# Antibody Fv substitutions against ribosomal protein uL29

The target is large ribosomal subunit protein uL29 from Chloroflexota: MDISEIRGLSDADLEAQLLDAKQELWKIRFDLATRQEKNYSRLPATRKRIARILTVMTERQHAAADAGSDDAAQPAPAEPQKAAS

The starting Fv is: VH: QVQLQQWGAGLLKPSETLSLTCAVYGGSLSGYFWSWIRQPPGKGLEWIGEIAAGGLTNYNPSLKSRVTMSVDTSKNQFSLKVSSVTAADTAVYFCARMIFGILEDDVWGKGTTVTVSS VL: QSVLTQPPSASGTPGQRVSISCSGSSSYIRYSDVWWYQQLPGTAPKLLIFGYSKRPSGVPDRFSGSKSGTSASLAISGLRSEDEADYYCAAFALVKERTVFGTGTKVTVL

The site is mostly helical. One stretch of the target presents Lys22, Leu25, Trp26, Arg29, Phe30 and Ala33, then leads into a loop at Arg35. Another presents Leu43, Arg47, Ile50, Ala51 and Leu54.

Numbering is sequential along each chain. Binder residues are marked VH or VL, and unmarked residues belong to the target. Each trial modifies the template, meaning the best design so far. All structures, and all verdicts on whether binding rises, falls or holds, are computed rather than measured.

## The surface around Trp26, Arg29 and Arg47

Trial 1 combines VH F33K with VL D33Q, E97A and R98F. VH Phe33 rests on Arg29 and Ala33, and VL Glu97 forms salt bridges with Arg29 and Arg47, while the other two make no lasting contact. The set is predicted to weaken binding, and no reliable pose emerges. Removing an acid and adding a lysine near two arginines is a plausible cause.

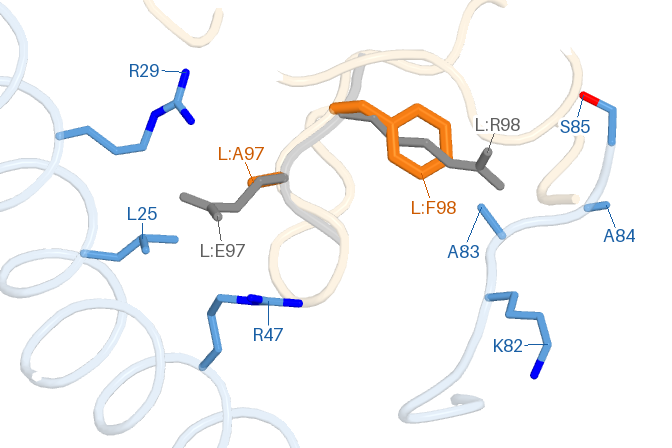
VL E97A and R98F overlaid on the template's pose near Leu25, Arg29 and Arg47, with old side chains gray, new ones orange and target residues blue. Dashes in these pictures mark polar contacts in a single prediction; the text follows the consensus of the predictions, so the two can differ.

Trial 2 pairs VH F100T, at a residue lying against Trp26, with VL T99Y, at one with no steady contact. The calculation favors the pair, which becomes the template. VH Thr100 still meets Trp26, and VL Tyr99 grazes it. The pose shifts, so that VL Asp33 gains a salt bridge to Lys22 and VH Ala53 loses its backbone hydrogen bond to Arg35. The smaller threonine may let the Fv settle better, though either substitution could be responsible.

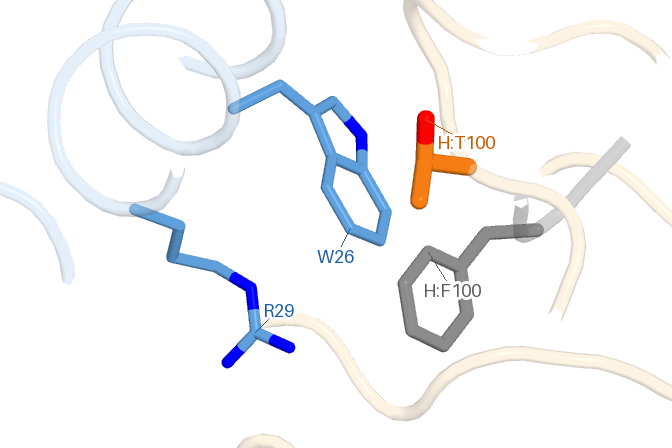
VH F100T beside Trp26 and Arg29.

Trial 3 makes VH G54N and T100F with VL V95L and R98G. The backbones of VH Gly54 and VL Val95 hydrogen-bond to Arg35 and Arg47 respectively, VH Thr100 contacts Trp26, and VL Arg98 has no steady partner. This variant is expected to reduce affinity sharply. It cannot be placed with confidence, but exchanging glycines in two loops could disturb the shapes that support those backbone bonds.

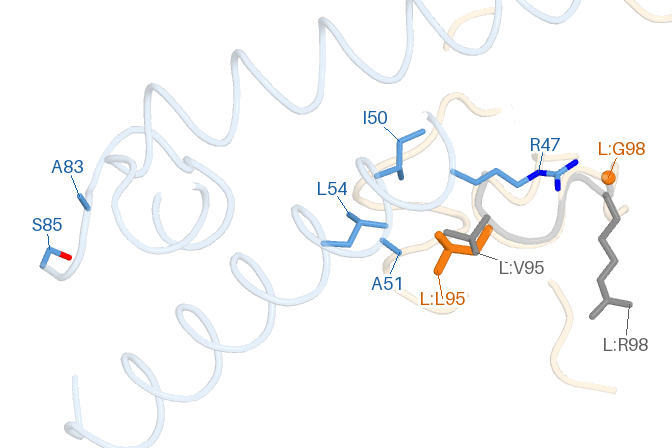
VL V95L and R98G with Arg47, Ile50, Ala51 and Leu54.

Trial 4 tests VH G101V and VL D33K, where the glycine skims Trp26 and the aspartate pairs with Lys22. Together they are predicted to destabilize the complex. In a shifted pose, VH Val101 meets Trp26 and VH Ala53 regains its bond to Arg35, but VH Ile102 leaves Trp26 and the salt bridge disappears. Placing a lysine near Lys22 may contribute to the cost.

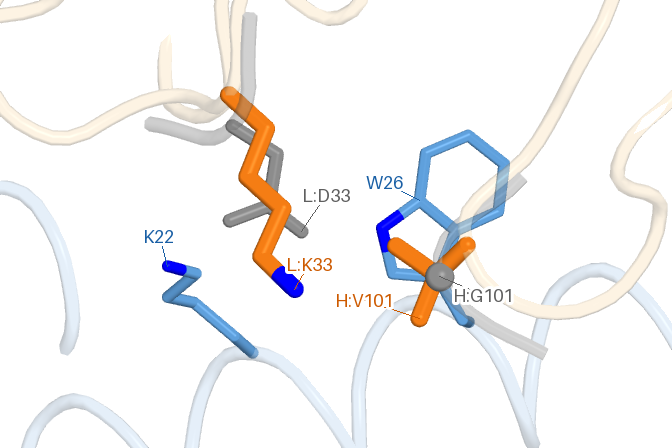
VH G101V and VL D33K with Lys22 and Trp26.

Trial 5 changes that same glycine at the edge of Trp26 alone, as VH G101P. It is expected to enhance affinity and is carried forward. The proline lies against Trp26, and the pose adjusts, restoring the VH Ala53 bond to Arg35 while giving up the VL Asp33 salt bridge. Proline probably helps by offering the indole a compact nonpolar ring and by stiffening CDR-H3.

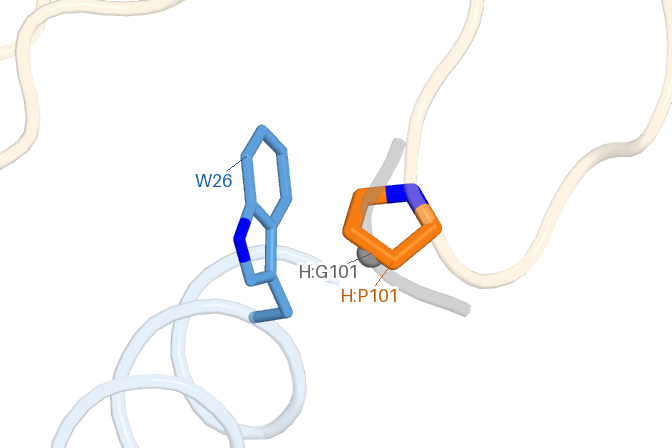
VH G101P next to Trp26.

## The flanking loops and their neighbors

Trial 6 introduces VH Y32R and A53G with VL S27R and D33S. VH Ala53 bonds to Arg35 through its backbone, while VH Tyr32, VL Ser27 and VL Asp33 only brush Ala33, Leu54 and Lys22 respectively. Predicted binding is about the same, so the template stays. VL Arg27 gains packing on Leu54, but the Arg35 bond goes, as does the contact of VL Leu94 with Leu25. Small gains and losses may cancel.

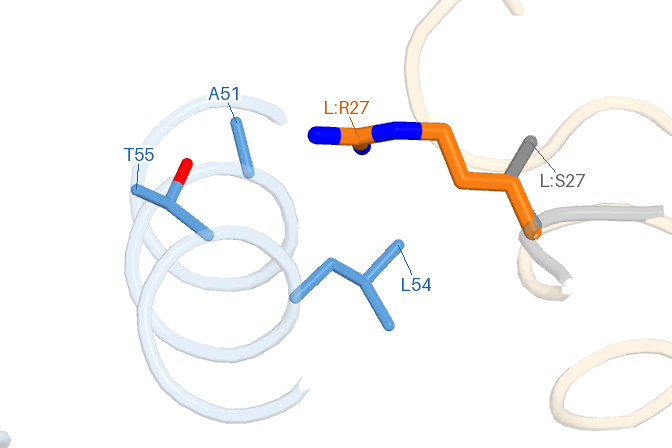
VL S27R near Ala51, Leu54 and Thr55.

Trial 7 carries VH Y32F, E50Q, A53P and P101L. In that order, the old residues graze Ala33, form a salt bridge with Arg29, bond to Arg35 and press on Trp26. The calculation strongly disfavors the combination and gives no dependable pose. Neutralizing a partner of Arg29 and removing the CDR-H3 proline are both reasonable suspects.

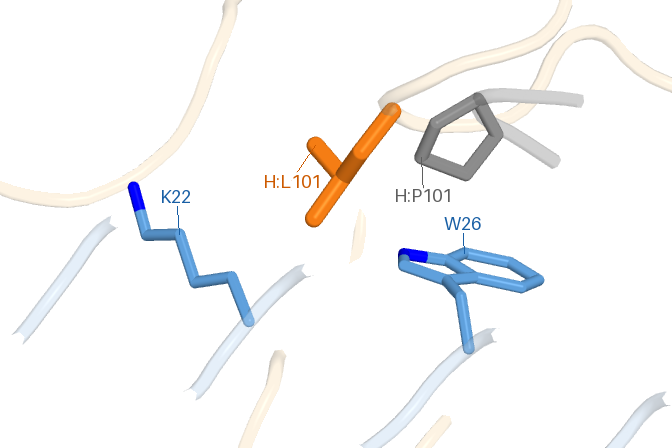
VH P101L with Lys22 and Trp26.

Trial 8 makes VH G31N and F33R. The glycine shares a backbone-to-backbone hydrogen bond with Ala33, and the phenylalanine covers Arg29 and Ala33. Binding is predicted to weaken greatly. With no trustworthy pose, the cause is uncertain: the new arginine may repel Arg29, or asparagine may suit the local backbone less well than glycine.

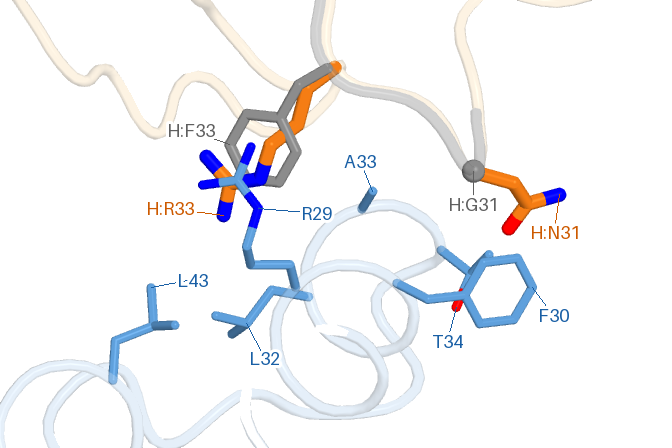
VH G31N and F33R overlaid on the template's pose near Arg29, Phe30, Leu32 and Ala33.

Trial 9 isolates VL D33S, at a residue that now only skims Lys22. Expected affinity is essentially unchanged, and the template keeps its aspartate. The serine makes no steady contact, and VL Leu94 again slips off Leu25. The acid therefore seems dispensable in this template.

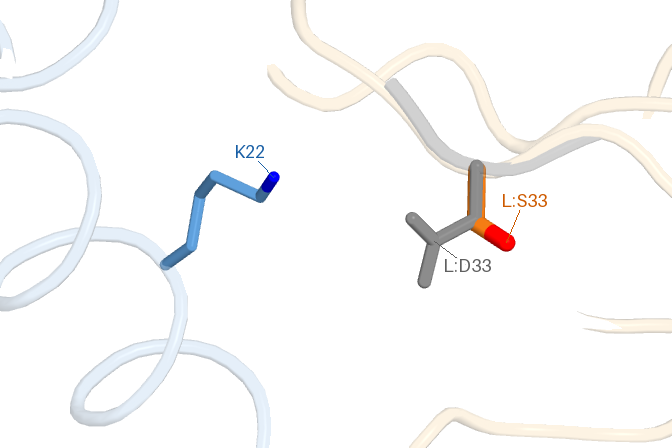
VL D33S beside Lys22.

## The CDR3 loops and the helical face

Trial 10 brings together VH Y32F, A53L and I102F with VL S32W. VH Ala53 bonds to Arg35 and VH Ile102 sits on Trp26, while VH Tyr32 and VL Ser32 lightly touch Ala33 and Lys22 respectively. The set is predicted to stabilize the complex, and all four enter the template.

VH Phe102 now spans Trp26 and Phe30, and VH Leu53 lies along Arg35. VH Phe32 still grazes Ala33, and VL Trp32 has no steady contact. Elsewhere, VL Ser27 hydrogen-bonds to Thr58, VL Tyr28 meets Leu54 and VL Asp33 pairs with Lys22 again. VH Phe33 loses Ala33, and VL Tyr31 loses its bond to Lys22. Broader aromatic packing is an attractive explanation, but no single substitution can take the credit.

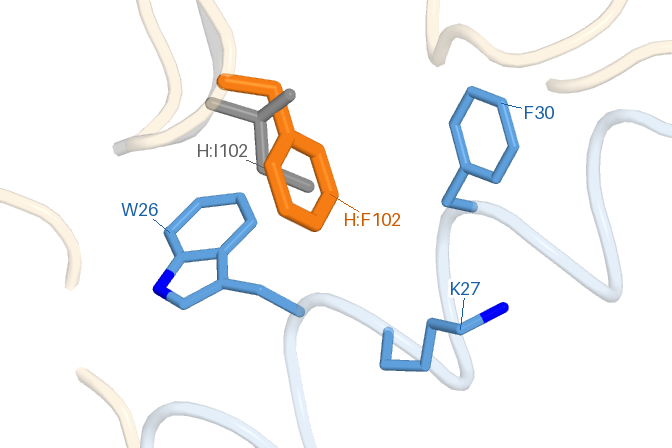
VH I102F with Trp26, Lys27 and Phe30.

Trial 11 applies VH P101G with VL Y28K, F92H and V95L. The proline contacts Trp26, the tyrosine Leu54, and the phenylalanine Trp26 and Arg29. The valine fits against Ile50 and Ala51 while its backbone bonds to Arg47. A large drop in affinity is expected, and the pose is unresolved. Disturbing nonpolar contacts on both helical stretches at once may be more than the interface can absorb.

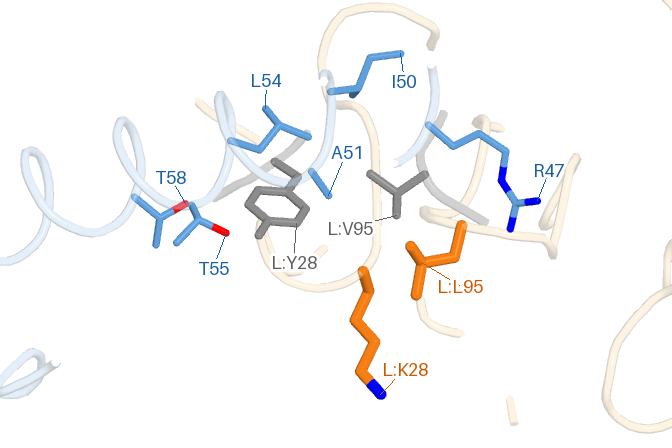
VL V95L and Y28K overlaid on the template's pose near Arg47, Ile50, Ala51 and Leu54.

Trial 12 takes VL F92H by itself, replacing the ring that touches Trp26 and Arg29. It is disfavored by the calculation, though less severely than the preceding set. Histidine keeps Trp26 but loses Arg29, and VL Glu97 loses its packing and salt bridge with Arg29 too. VL Tyr31 does recover its bond to Lys22. The phenyl ring probably holds the arginine where the glutamate can reach it.

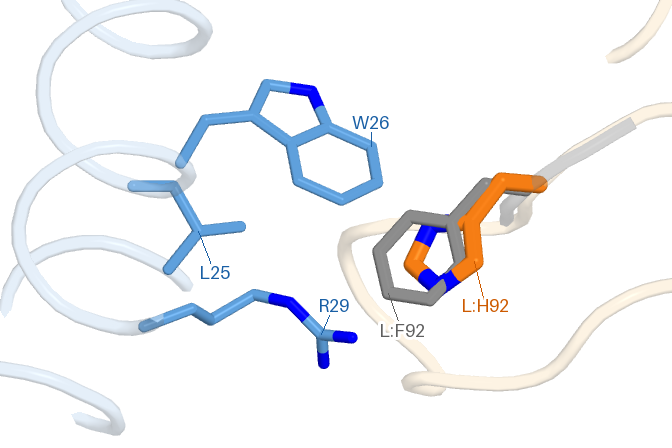
VL F92H with Leu25, Trp26 and Arg29.

Trial 13 combines VH T100F and P101V, both at Trp26 contacts, with VL D33Q and E97D. VL Asp33 pairs with Lys22, and VL Glu97 bridges Arg29 and Arg47 while touching Leu43. The variant is predicted to destabilize the complex substantially.

In the shifted pose, VH Phe100 reaches Leu25, Trp26 and Arg29, but VH Val101 and VL Gln33 lack steady contacts. VL Asp97 keeps both salt bridges yet packs only against Arg47. The contacts of VH Phe102 with Phe30, VL Ser27 with Thr58 and VL Tyr28 with Leu54 also vanish. Extra bulk and a shorter acid may reseat the Fv at the expense of its outer contacts.

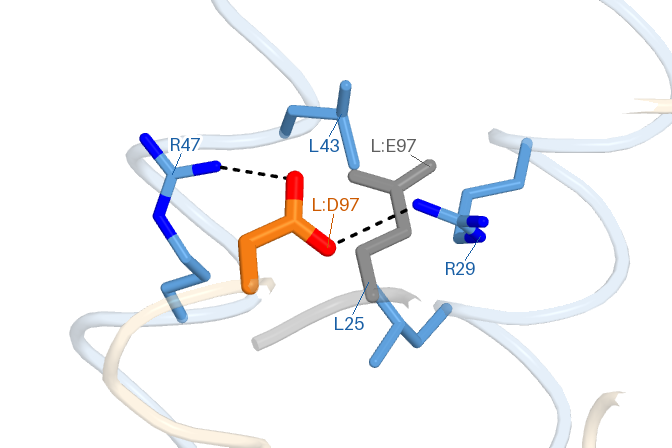
VL E97D with Leu25, Arg29, Leu43 and Arg47.

## The Arg35 loop and the partners of Arg29

Trial 14 is VH G54Y, at a glycine just within reach of Arg35 and Tyr40. The calculation finds little difference, so the template is retained. The tyrosine covers Ala33, Thr34 and Arg35 and makes a backbone hydrogen bond to Tyr40. VH Ser30 and VH Leu56 also pick up Ala33, while VH Ala52 loses it and VL Glu97 loses Leu43. Contacts added at this edge may merely offset those displaced.

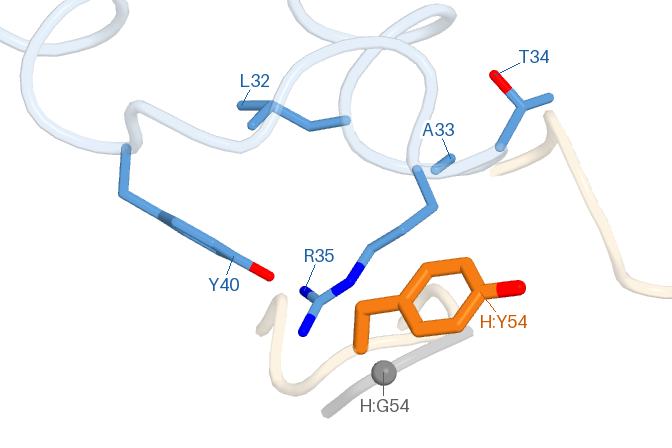
VH G54Y near Ala33, Thr34, Arg35 and Tyr40.

Trial 15 pairs VH E50A with VH P101S, altering a salt-bridge partner of Arg29 and a ring that lies on Trp26. The pair is predicted to weaken binding markedly, and no convincing pose results. Trial 7 changed both positions with a similar outcome, suggesting that the charge, the ring or both matter.

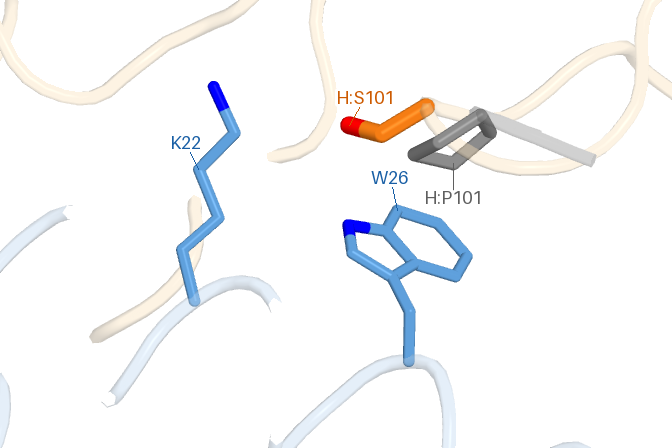
VH P101S overlaid on the template's pose beside Lys22 and Trp26.

Trial 16 makes VH G31W and F33E with VL L94K and E97M. VH Gly31 bonds to the Ala33 backbone, and VH Phe33 leans on Arg29. VL Leu94 nestles among Lys22, Leu25 and Ile50, and VL Glu97 bridges Arg29 and Arg47. These substitutions are expected to reduce affinity greatly. No pose is reliable, but putting lysine into a nonpolar patch and removing an acid from the arginines are likely liabilities.

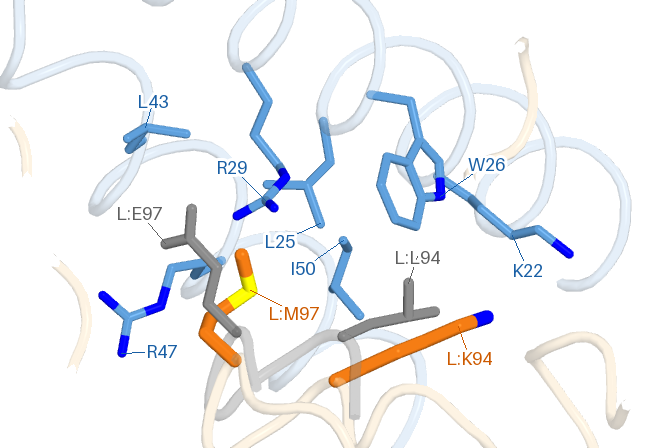
VL E97M and L94K overlaid on the template's pose near Lys22, Leu25, Arg29, Arg47 and Ile50.

## The whole interface

The best design is the template from trial 10, which is predicted to bind far more strongly than the start. It carries VH Y32F, A53L, F100T, G101P and I102F, plus VL S32W and T99Y.

Its sequence is: VH: QVQLQQWGAGLLKPSETLSLTCAVYGGSLSGFFWSWIRQPPGKGLEWIGEIALGGLTNYNPSLKSRVTMSVDTSKNQFSLKVSSVTAADTAVYFCARMITPFLEDDVWGKGTTVTVSS VL: QSVLTQPPSASGTPGQRVSISCSGSSSYIRYWDVWWYQQLPGTAPKLLIFGYSKRPSGVPDRFSGSKSGTSASLAISGLRSEDEADYYCAAFALVKERYVFGTGTKVTVL

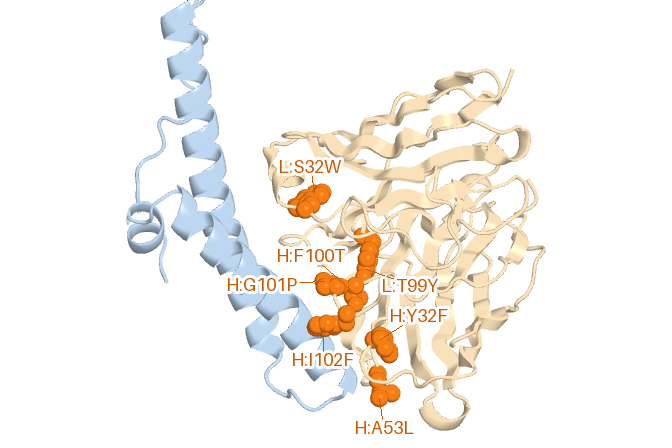
The final complex, with the target pale blue, the binder pale orange and side chains that differ from the start as orange spheres.

The predictions favor a binder that wraps Trp26 and surrounds Arg29. At Trp26, they favor a small threonine at VH 100, proline at VH 101 and a phenylalanine at VH 102 that also reaches Phe30. At Arg29, they favor glutamates at VH 50 and VL 97, the latter shared with Arg47, alongside phenyl rings at VH 33 and VL 92. VH Pro101 and VL Phe92 have the clearest support, because the others were only changed in groups.

The favored design also keeps VL Leu94 and VL Val95 against Ile50, VL Tyr28 and VL Tyr31 against Leu54, and the VH Gly31 backbone bonded to Ala33. The calculations tolerate serine at VL 33 and tyrosine at VH 54 without rewarding either. They disfavor variants that remove the acids facing the arginines, put charges in place of nonpolar contacts, or replace the CDR-H3 proline.